# Mutating a nanobody against a DUF4286 family protein

The site on this DUF4286 family protein from Bergeyella cardium poses a problem in mixed chemistry. Its strands set small polar residues beside greasy ones, and a loop places methionine and isoleucine among glutamates, serine and asparagine. A binder has to cover the nonpolar surface without stranding the polar groups around it.

Target sequence: MSILSLTFHCPEAVIKNWEKYFNQQLLQSIQGFKSVHQHIFSEIYSEMINEGKNYNLLLFFSTSSDRDDFLNSELLHLKDTIETIFSGEVMTFATLLNAISSSL

Starting nanobody: QVQLVESGGGLVQAGDSLRLSCAASGRLDNILAMGWFRQAPGKERERVASIILKTSKTDYADSVKGRFTISRDNAKRTLYLQMNTLKPEDTAVYYCAAEDFLGAAYWGQGTQVTVSS

Here is the predicted structure of the unmutated complex.
Amino acid sequence: MSILSLTFHCPEAVIKNWEKYFNQQLLQSIQGFKSVHQHIFSEIYSEMINEGKNYNLLLFFSTSSDRDDFLNSELLHLKDTIETIFSGEVMTFATLLNAISSSL
Amino acid sequence: QVQLVESGGGLVQAGDSLRLSCAASGRLDNILAMGWFRQAPGKERERVASIILKTSKTDYADSVKGRFTISRDNAKRTLYLQMNTLKPEDTAVYYCAAEDFLGAAYWGQGTQVTVSS
Repeated sequence: MSILSLTFHCPEAVIKNWEKYFNQQLLQSIQGFKSVHQHIFSEIYSEMINEGKNYNLLLFFSTSSDRDDFLNSELLHLKDTIETIFSGEVMTFATLLNAISSSL
Repeated sequence: QVQLVESGGGLVQAGDSLRLSCAASGRLDNILAMGWFRQAPGKERERVASIILKTSKTDYADSVKGRFTISRDNAKRTLYLQMNTLKPEDTAVYYCAAEDFLGAAYWGQGTQVTVSS
């Protein structure tokens, strides 16, 4: 099972609009990603950052090939959409994870 | 993995200045923020100052605002804490810390700062 972890850092000023975007647009986009079988969207706990919020989106793929295709297509479009909507204020960081063990 | 080594602690008198340094080695491209924490005996560790690496945006605890300045030298991979107008209440072990984009924290071993009255 191949996983894409996307972390979003949202400055305080954009949090409300980010939450609207997630609920009204991003969630629907995720449901349309045919190679993605599951997702988990979370707030990241931070001891260091007092202003703003960090969010994480885990996307689950059956194969590393499906994830690689996503990285070179849908992810690029998603990053462009976020850049446009938030005027570059939301930072996005991608991490690739390969499941070793899961009880899900 | 990022590794952090603090230096510059010591014994000073109230009103003095002191500059702490934190040398970072290893991978920084997955690090969102760096900062300084402190822990006095019998107290919980508290955040002193932080900086978002990509934007250089800083934040400070109210107790140090206007007296302490966090900064960094990207070329030398070094984080600084300039501590001015030191008070006995600033006495603590000071830790350099980094937080990655997944919320994981990385800590130095700490450096003692003692401010005598």

Numbering runs sequentially along each chain, not by an antibody scheme. Every structure and outcome here reflects how a prediction model sees the interface, and none is a laboratory measurement. Each step mutates the incumbent, the best design so far, and is compared with it.

## Step 1: Ile52→Tyr

Ile52→Tyr, in CDR2, is predicted to weaken binding sharply. The isoleucine rests against the target's Ile49, whereas the tyrosine variant cannot be placed reliably. A long, rigid ring may not fit where a compact aliphatic group does. The incumbent stays.

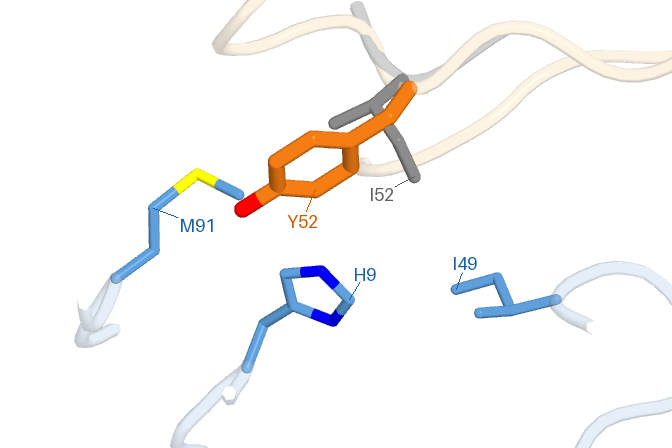
Ile52→Tyr laid onto the earlier pose near target His9, Ile49 and Met91, with the old side chain gray, the new one orange and target residues blue. Each close-up shows one of several predicted models, with close polar atoms joined by dashes; the description keeps to bonds found in a majority of the models.

## Step 2: Glu99→Tyr

With Glu99→Tyr in CDR3, predicted binding is far weaker. The glutamate hydrogen-bonds to the target's Ser46 and lies against both that residue and Met48. The variant has no trustworthy pose, perhaps because a bulky ring cannot stand in for a carboxylate against this loop. Glu99 is retained.

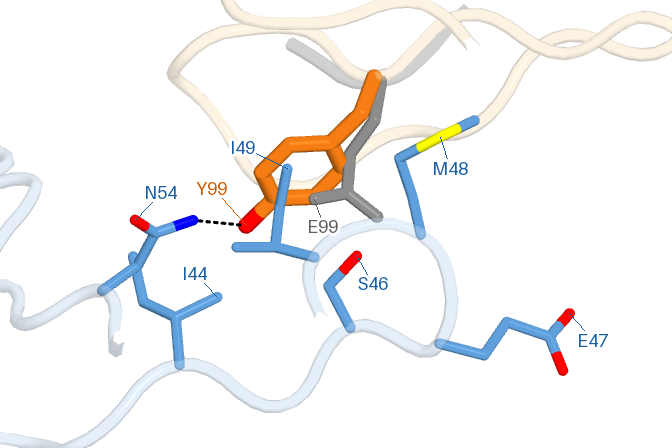
Glu99→Tyr beside the target loop, including Ser46, Glu47 and Met48.

## Step 3: Thr55→Leu

Thr55→Leu, in CDR2, is expected to reduce affinity and is dropped. Threonine only grazes the target's Met91, while leucine makes full contact, and the binder's Leu32 reaches target Phe93. However, the binder's Ile52 loses target Ile49, so the local gain may come at the cost of a shifted fit on the loop.

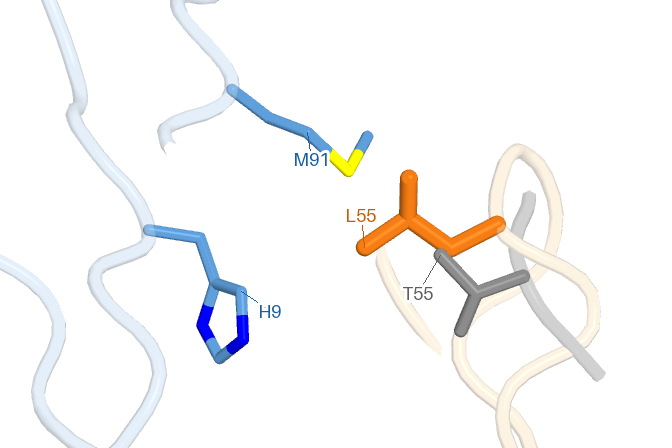
Thr55→Leu with target His9 and Met91.

## Step 4: Ser50→Tyr

Ser50→Tyr, also in CDR2, is predicted to strengthen binding. Serine contacts only the target's Met48. Tyrosine covers Met48 and Ile49 and hydrogen-bonds to both the backbone and side chain of target Asn50. Elsewhere in the binder, Arg47 gains a hydrogen bond to the Met48 backbone, while Ala33 loses contact with that methionine.

A ring tipped with a hydroxyl seems well matched to a loop where greasy and polar groups sit side by side. This variant becomes the incumbent.

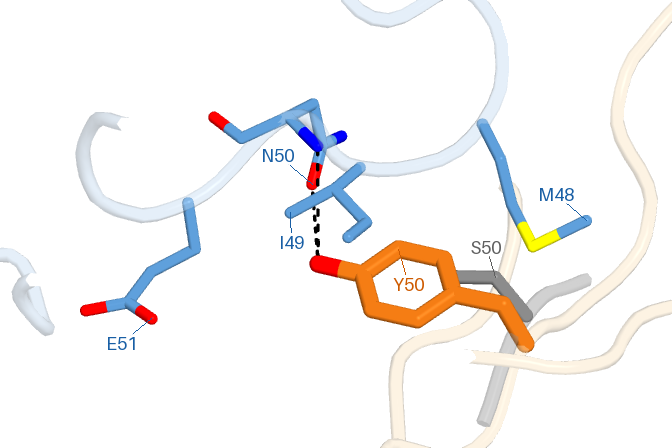
Ser50→Tyr with target Met48, Ile49, Asn50 and Glu51.

## Step 5: Ile52→Thr and Lys54→Gln

Predicted affinity is much lower with the CDR2 pair Ile52→Thr and Lys54→Gln, which is discarded. The original side chains lie against the target's Ile49 and Met91, respectively, but the variant yields no dependable complex. Both mutations remove nonpolar surface, a plausible cause, though neither can be blamed individually.

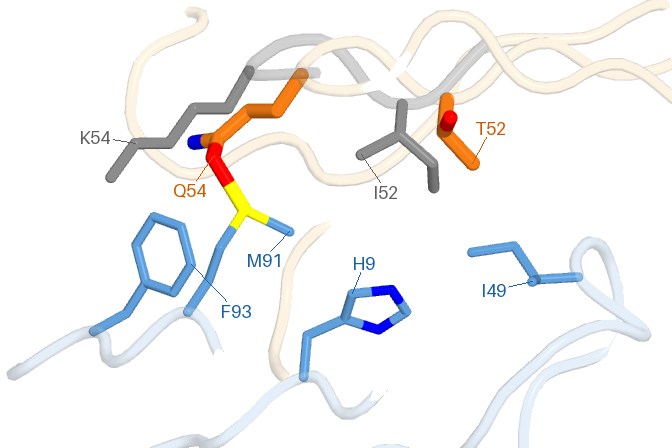
Ile52→Thr and Lys54→Gln near target His9, Ile49, Met91 and Phe93.

## Step 6: Phe101→Trp

Phe101→Trp, in CDR3, is expected to enhance affinity. The residue keeps its backbone hydrogen bond to the target's Thr7 and its contacts with Thr7 and Phe93, and the indole extends to His9 and Met91. The binder's Thr55 also settles against target Met91. The strand surface apparently has room for a broader aromatic face, and Trp101 is carried forward.

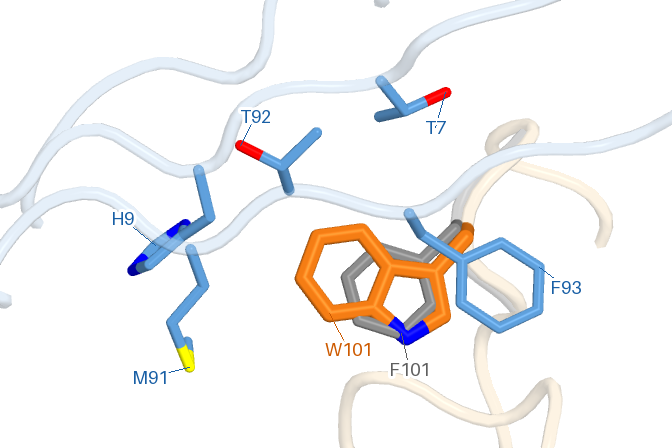
Phe101→Trp with target Thr7, His9, Met91, Thr92 and Phe93.

## Step 7: Asp59→Ser and Ala105→Met

Predicted binding is stronger with Asp59→Ser in CDR2 and Ala105→Met in CDR3. Asp59 merely brushes the target's Asn50, whereas serine hydrogen-bonds to target Glu51. Ala105 has no consistent partner, whereas methionine reaches target Glu47 and Met48. The binder's Glu99 also gains hydrogen bonds to the backbone of those last two residues.

Removing a negative charge near a glutamate could help, as could filling space beside the loop, but this step cannot separate the two. Both mutations join the incumbent.

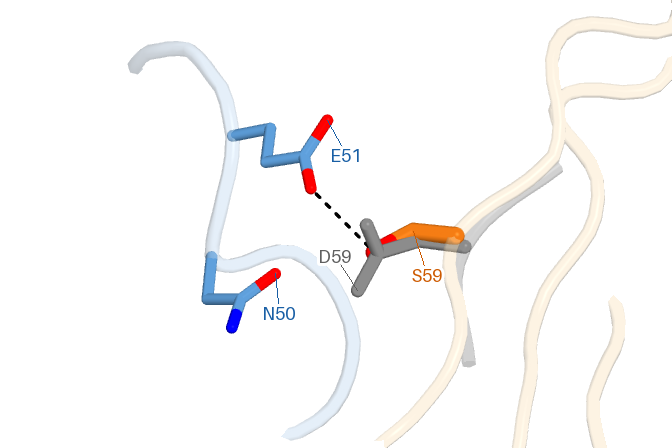
Asp59→Ser with target Asn50 and Glu51.

## Step 8: Glu99→Phe

Glu99→Phe is predicted to weaken binding severely. The glutamate now holds the target's Ser46 and the backbone of Glu47 and Met48 through hydrogen bonds. A phenyl ring can make none of these, which may be why no credible pose emerges. The incumbent is unchanged.

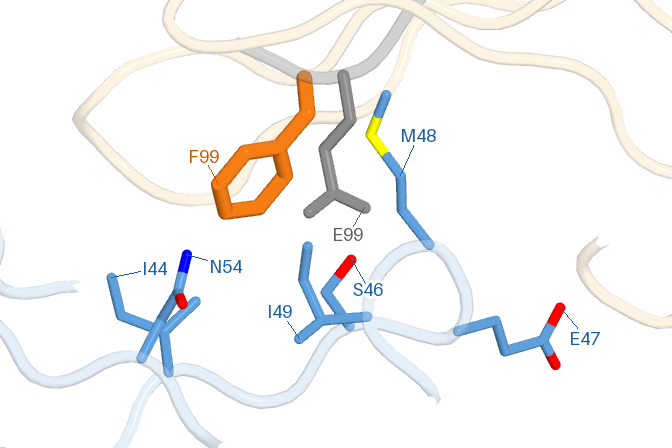
Glu99→Phe near target Ser46, Glu47, Met48 and Ile49.

## Step 9: Glu99→Trp

For Glu99→Trp, predicted affinity is far lower, and the glutamate stays. The binder's placement again becomes uncertain. An indole can donate a hydrogen bond, but it is bulky and a poor substitute for the carboxylate oxygens that presumably accept bonds from the target loop.

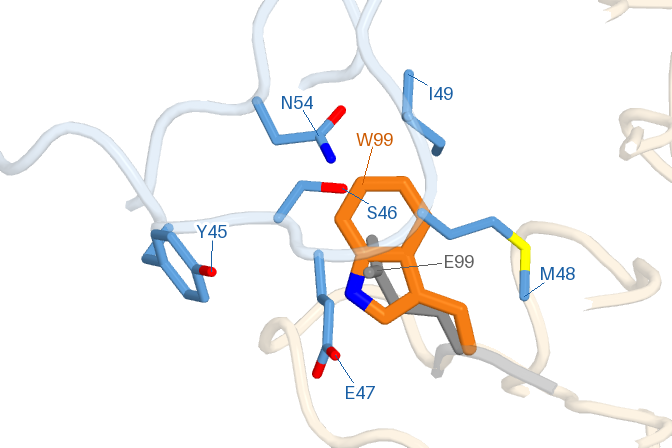
Glu99→Trp laid onto the earlier pose beside target Ser46, Glu47 and Met48.

## Step 10: Glu99→Lys

Glu99→Lys is expected to reduce affinity greatly and is set aside. There is no reliable complex to inspect. Lysine is slender and flexible, so ring bulk alone is unlikely to explain this position. Swapping an acceptor for a positively charged donor probably mismatches the target's backbone amides.

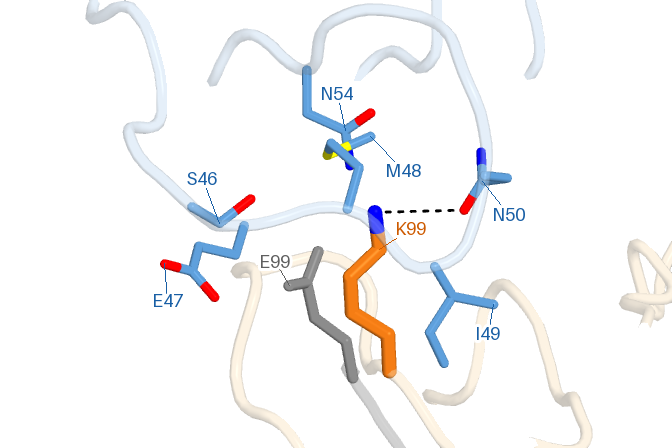
Glu99→Lys near target Ser46, Glu47, Met48 and Asn50.

## Step 11: Leu102→Gln

Leu102→Gln, in CDR3, leaves predicted binding essentially unchanged. Leucine skims the target's Ser5, Thr7, Ile44 and Asn56, and glutamine is similarly tentative with Ile44, Phe93 and Thr95. Neither engages firmly, which probably explains the indifference. The incumbent keeps its leucine.

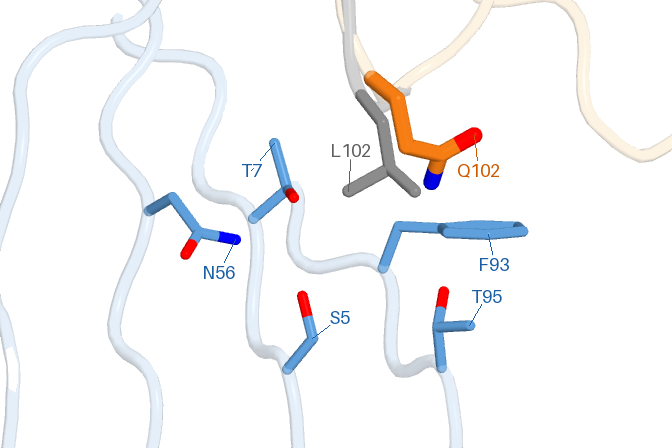
Leu102→Gln with target Ser5, Thr7, Asn56, Phe93 and Thr95.

## Step 12: Tyr50→Leu and Leu102→Pro

Together, Tyr50→Leu and Leu102→Pro are predicted to weaken binding drastically. Leucine retains the target's Met48 but gives up Ile49 and the tyrosine's hydrogen bonds to Asn50 and, in this incumbent, the Glu51 backbone. Proline only grazes target Ile44. The binder's Ala33 also loses Ile49, Ser59 its bond to Glu51, and Glu99 its bond to the Glu47 backbone.

The loosened grip on the loop is a likely cause, but proline may also distort CDR3, so the blame cannot be divided. Neither mutation is kept.

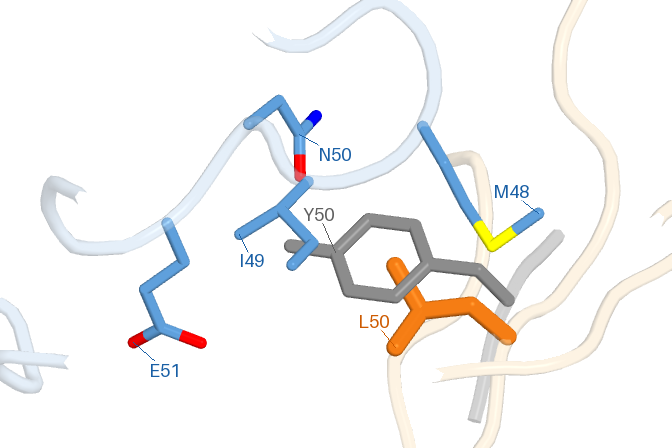
Tyr50→Leu with target Met48, Ile49, Asn50 and Glu51.

## Step 13: Leu32→Asn and Gly35→Lys

With Leu32→Asn and Gly35→Lys in CDR1, predicted binding is much weaker. Leu32 spans the target's His9 and Ile49, and Gly35 sits at the edge of contact with Met48. The variant finds no convincing pose and is dropped. Losing a nonpolar bridge, crowding in a lysine, or both could be responsible.

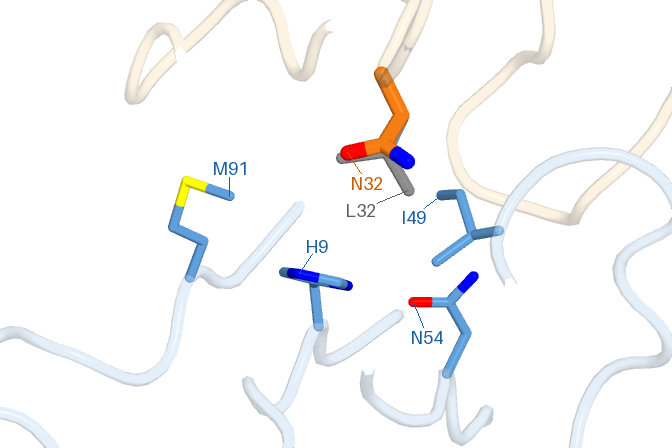
Leu32→Asn laid onto the earlier pose near target His9, Ile49, Asn54 and Met91.

## Step 14: Thr55→Lys

Predicted affinity is about the same after Thr55→Lys. Lysine preserves the contact with the target's Met91 and adds a hydrogen bond to the backbone of target Gly88. That bond may barely repay the cost of ordering and desolvating a flexible, charged chain. Thr55 remains.

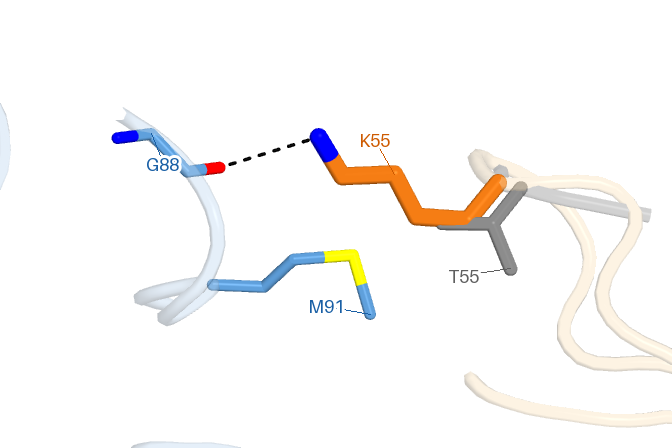
Thr55→Lys with target Gly88 and Met91.

## Step 15: Tyr50→Thr

Tyr50→Thr is expected to reduce affinity, so the tyrosine stays. Threonine touches only the target's Met48. The binder's Leu32 and Ala33 both lose Ile49, with Ala33 moving to Met48, and Ser59 trades target Glu51 for Asn50. As with the original serine, a hydroxyl on a short side chain seems unable to reach along the loop.

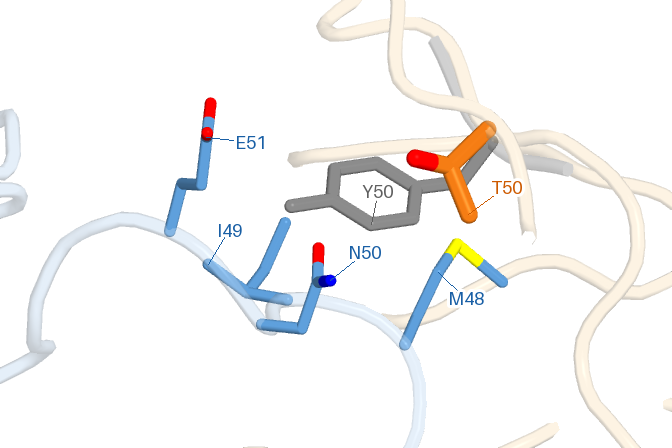
Tyr50→Thr with target Met48, Ile49, Asn50 and Glu51.

## Step 16: Ala33→Leu

Ala33→Leu, in CDR1, is predicted to weaken binding by a wide margin. Leucine adds the target's Met48 to alanine's contact with Ile49, while the binder's Ile52 gains His9 and Ser59 bonds to Asn50. But the binder's Leu32 loses Ile49, and Tyr50 loses its bonds to the backbone of target Asn50 and Glu51. The extra bulk probably nudges the loop away from its partners. Ala33 is retained.

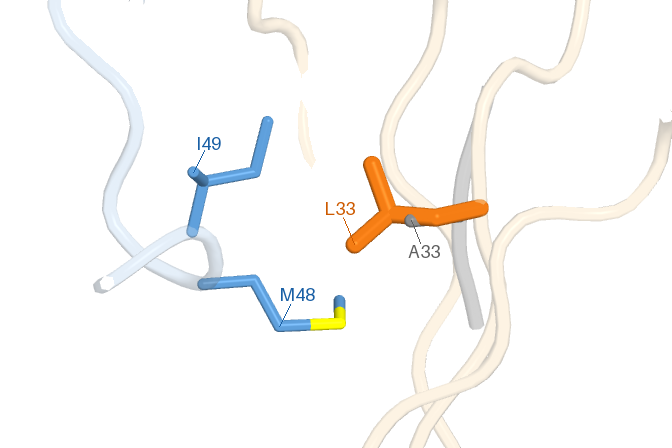
Ala33→Leu with target Met48 and Ile49.

## Step 17: Glu99→Arg

With Glu99→Arg, predicted affinity is far lower, and the incumbent stands. Arginine still hydrogen-bonds to the target's Ser46 and lies against Ser46 and Met48, even adding Ile49. It lacks the bonds to the Glu47 and Met48 backbone, however, and the binder's Leu32 loses His9 while Met105 loses Glu47. Like the other replacements here, it suggests that this spot needs a modestly sized acceptor.

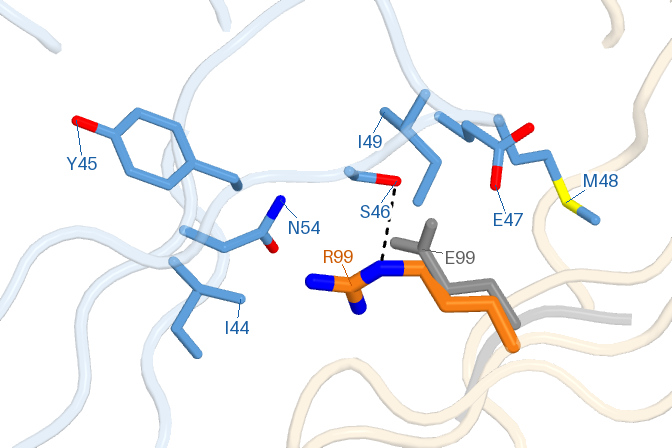
Glu99→Arg beside target Ser46, Glu47, Met48 and Ile49.

## The resulting design

The best design is the incumbent from step 7, carrying Ser50→Tyr, Asp59→Ser, Phe101→Trp and Ala105→Met. Its predicted binding is far stronger than that of the starting nanobody, and its interface is modelled with confidence.

Final nanobody: QVQLVESGGGLVQAGDSLRLSCAASGRLDNILAMGWFRQAPGKERERVAYIILKTSKTSYADSVKGRFTISRDNAKRTLYLQMNTLKPEDTAVYYCAAEDWLGAMYWGQGTQVTVSS

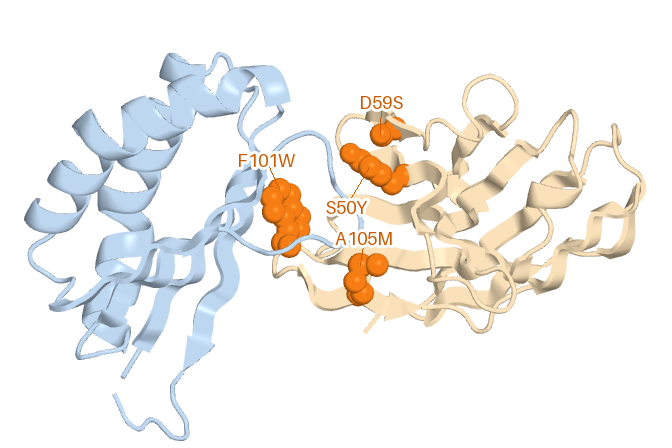
The whole final complex, with the target pale blue, the binder pale orange and side chains that differ from the start as orange spheres.

## What this target wants

The predictions favor a binder that surrounds the target's Met48 and Ile49 while satisfying the polar groups of their loop. Binder position 99 prefers glutamate, bonded to target Ser46 and the loop backbone. Position 50 prefers tyrosine, which combines nonpolar cover with reach to target Asn50 and Glu51. Ser59 and Met105 are favored as a pair. The binder's Leu32, Ala33 and Ile52 meet Ile49, while framework Phe37 and Arg47 flank Met48 and Arg45 forms a salt bridge with target Glu47.

On the strands, the predictions favor a broad aromatic at binder position 101, with tryptophan covering target Thr7, His9 and Met91 through Phe93. The binder's Asn30, Lys54 and Thr55 border that patch. Position 55 tolerates lysine, though leucine fares worse, and position 102 tolerates glutamine.

The models argue against aromatic or positive residues at binder position 99, short side chains at 50, and added bulk at 33 or 52. Polar replacements at 32 and 52 also fare poorly, although only tried alongside other mutations. Above all, the predictions disfavor new contacts that come at the expense of the existing hold on the loop.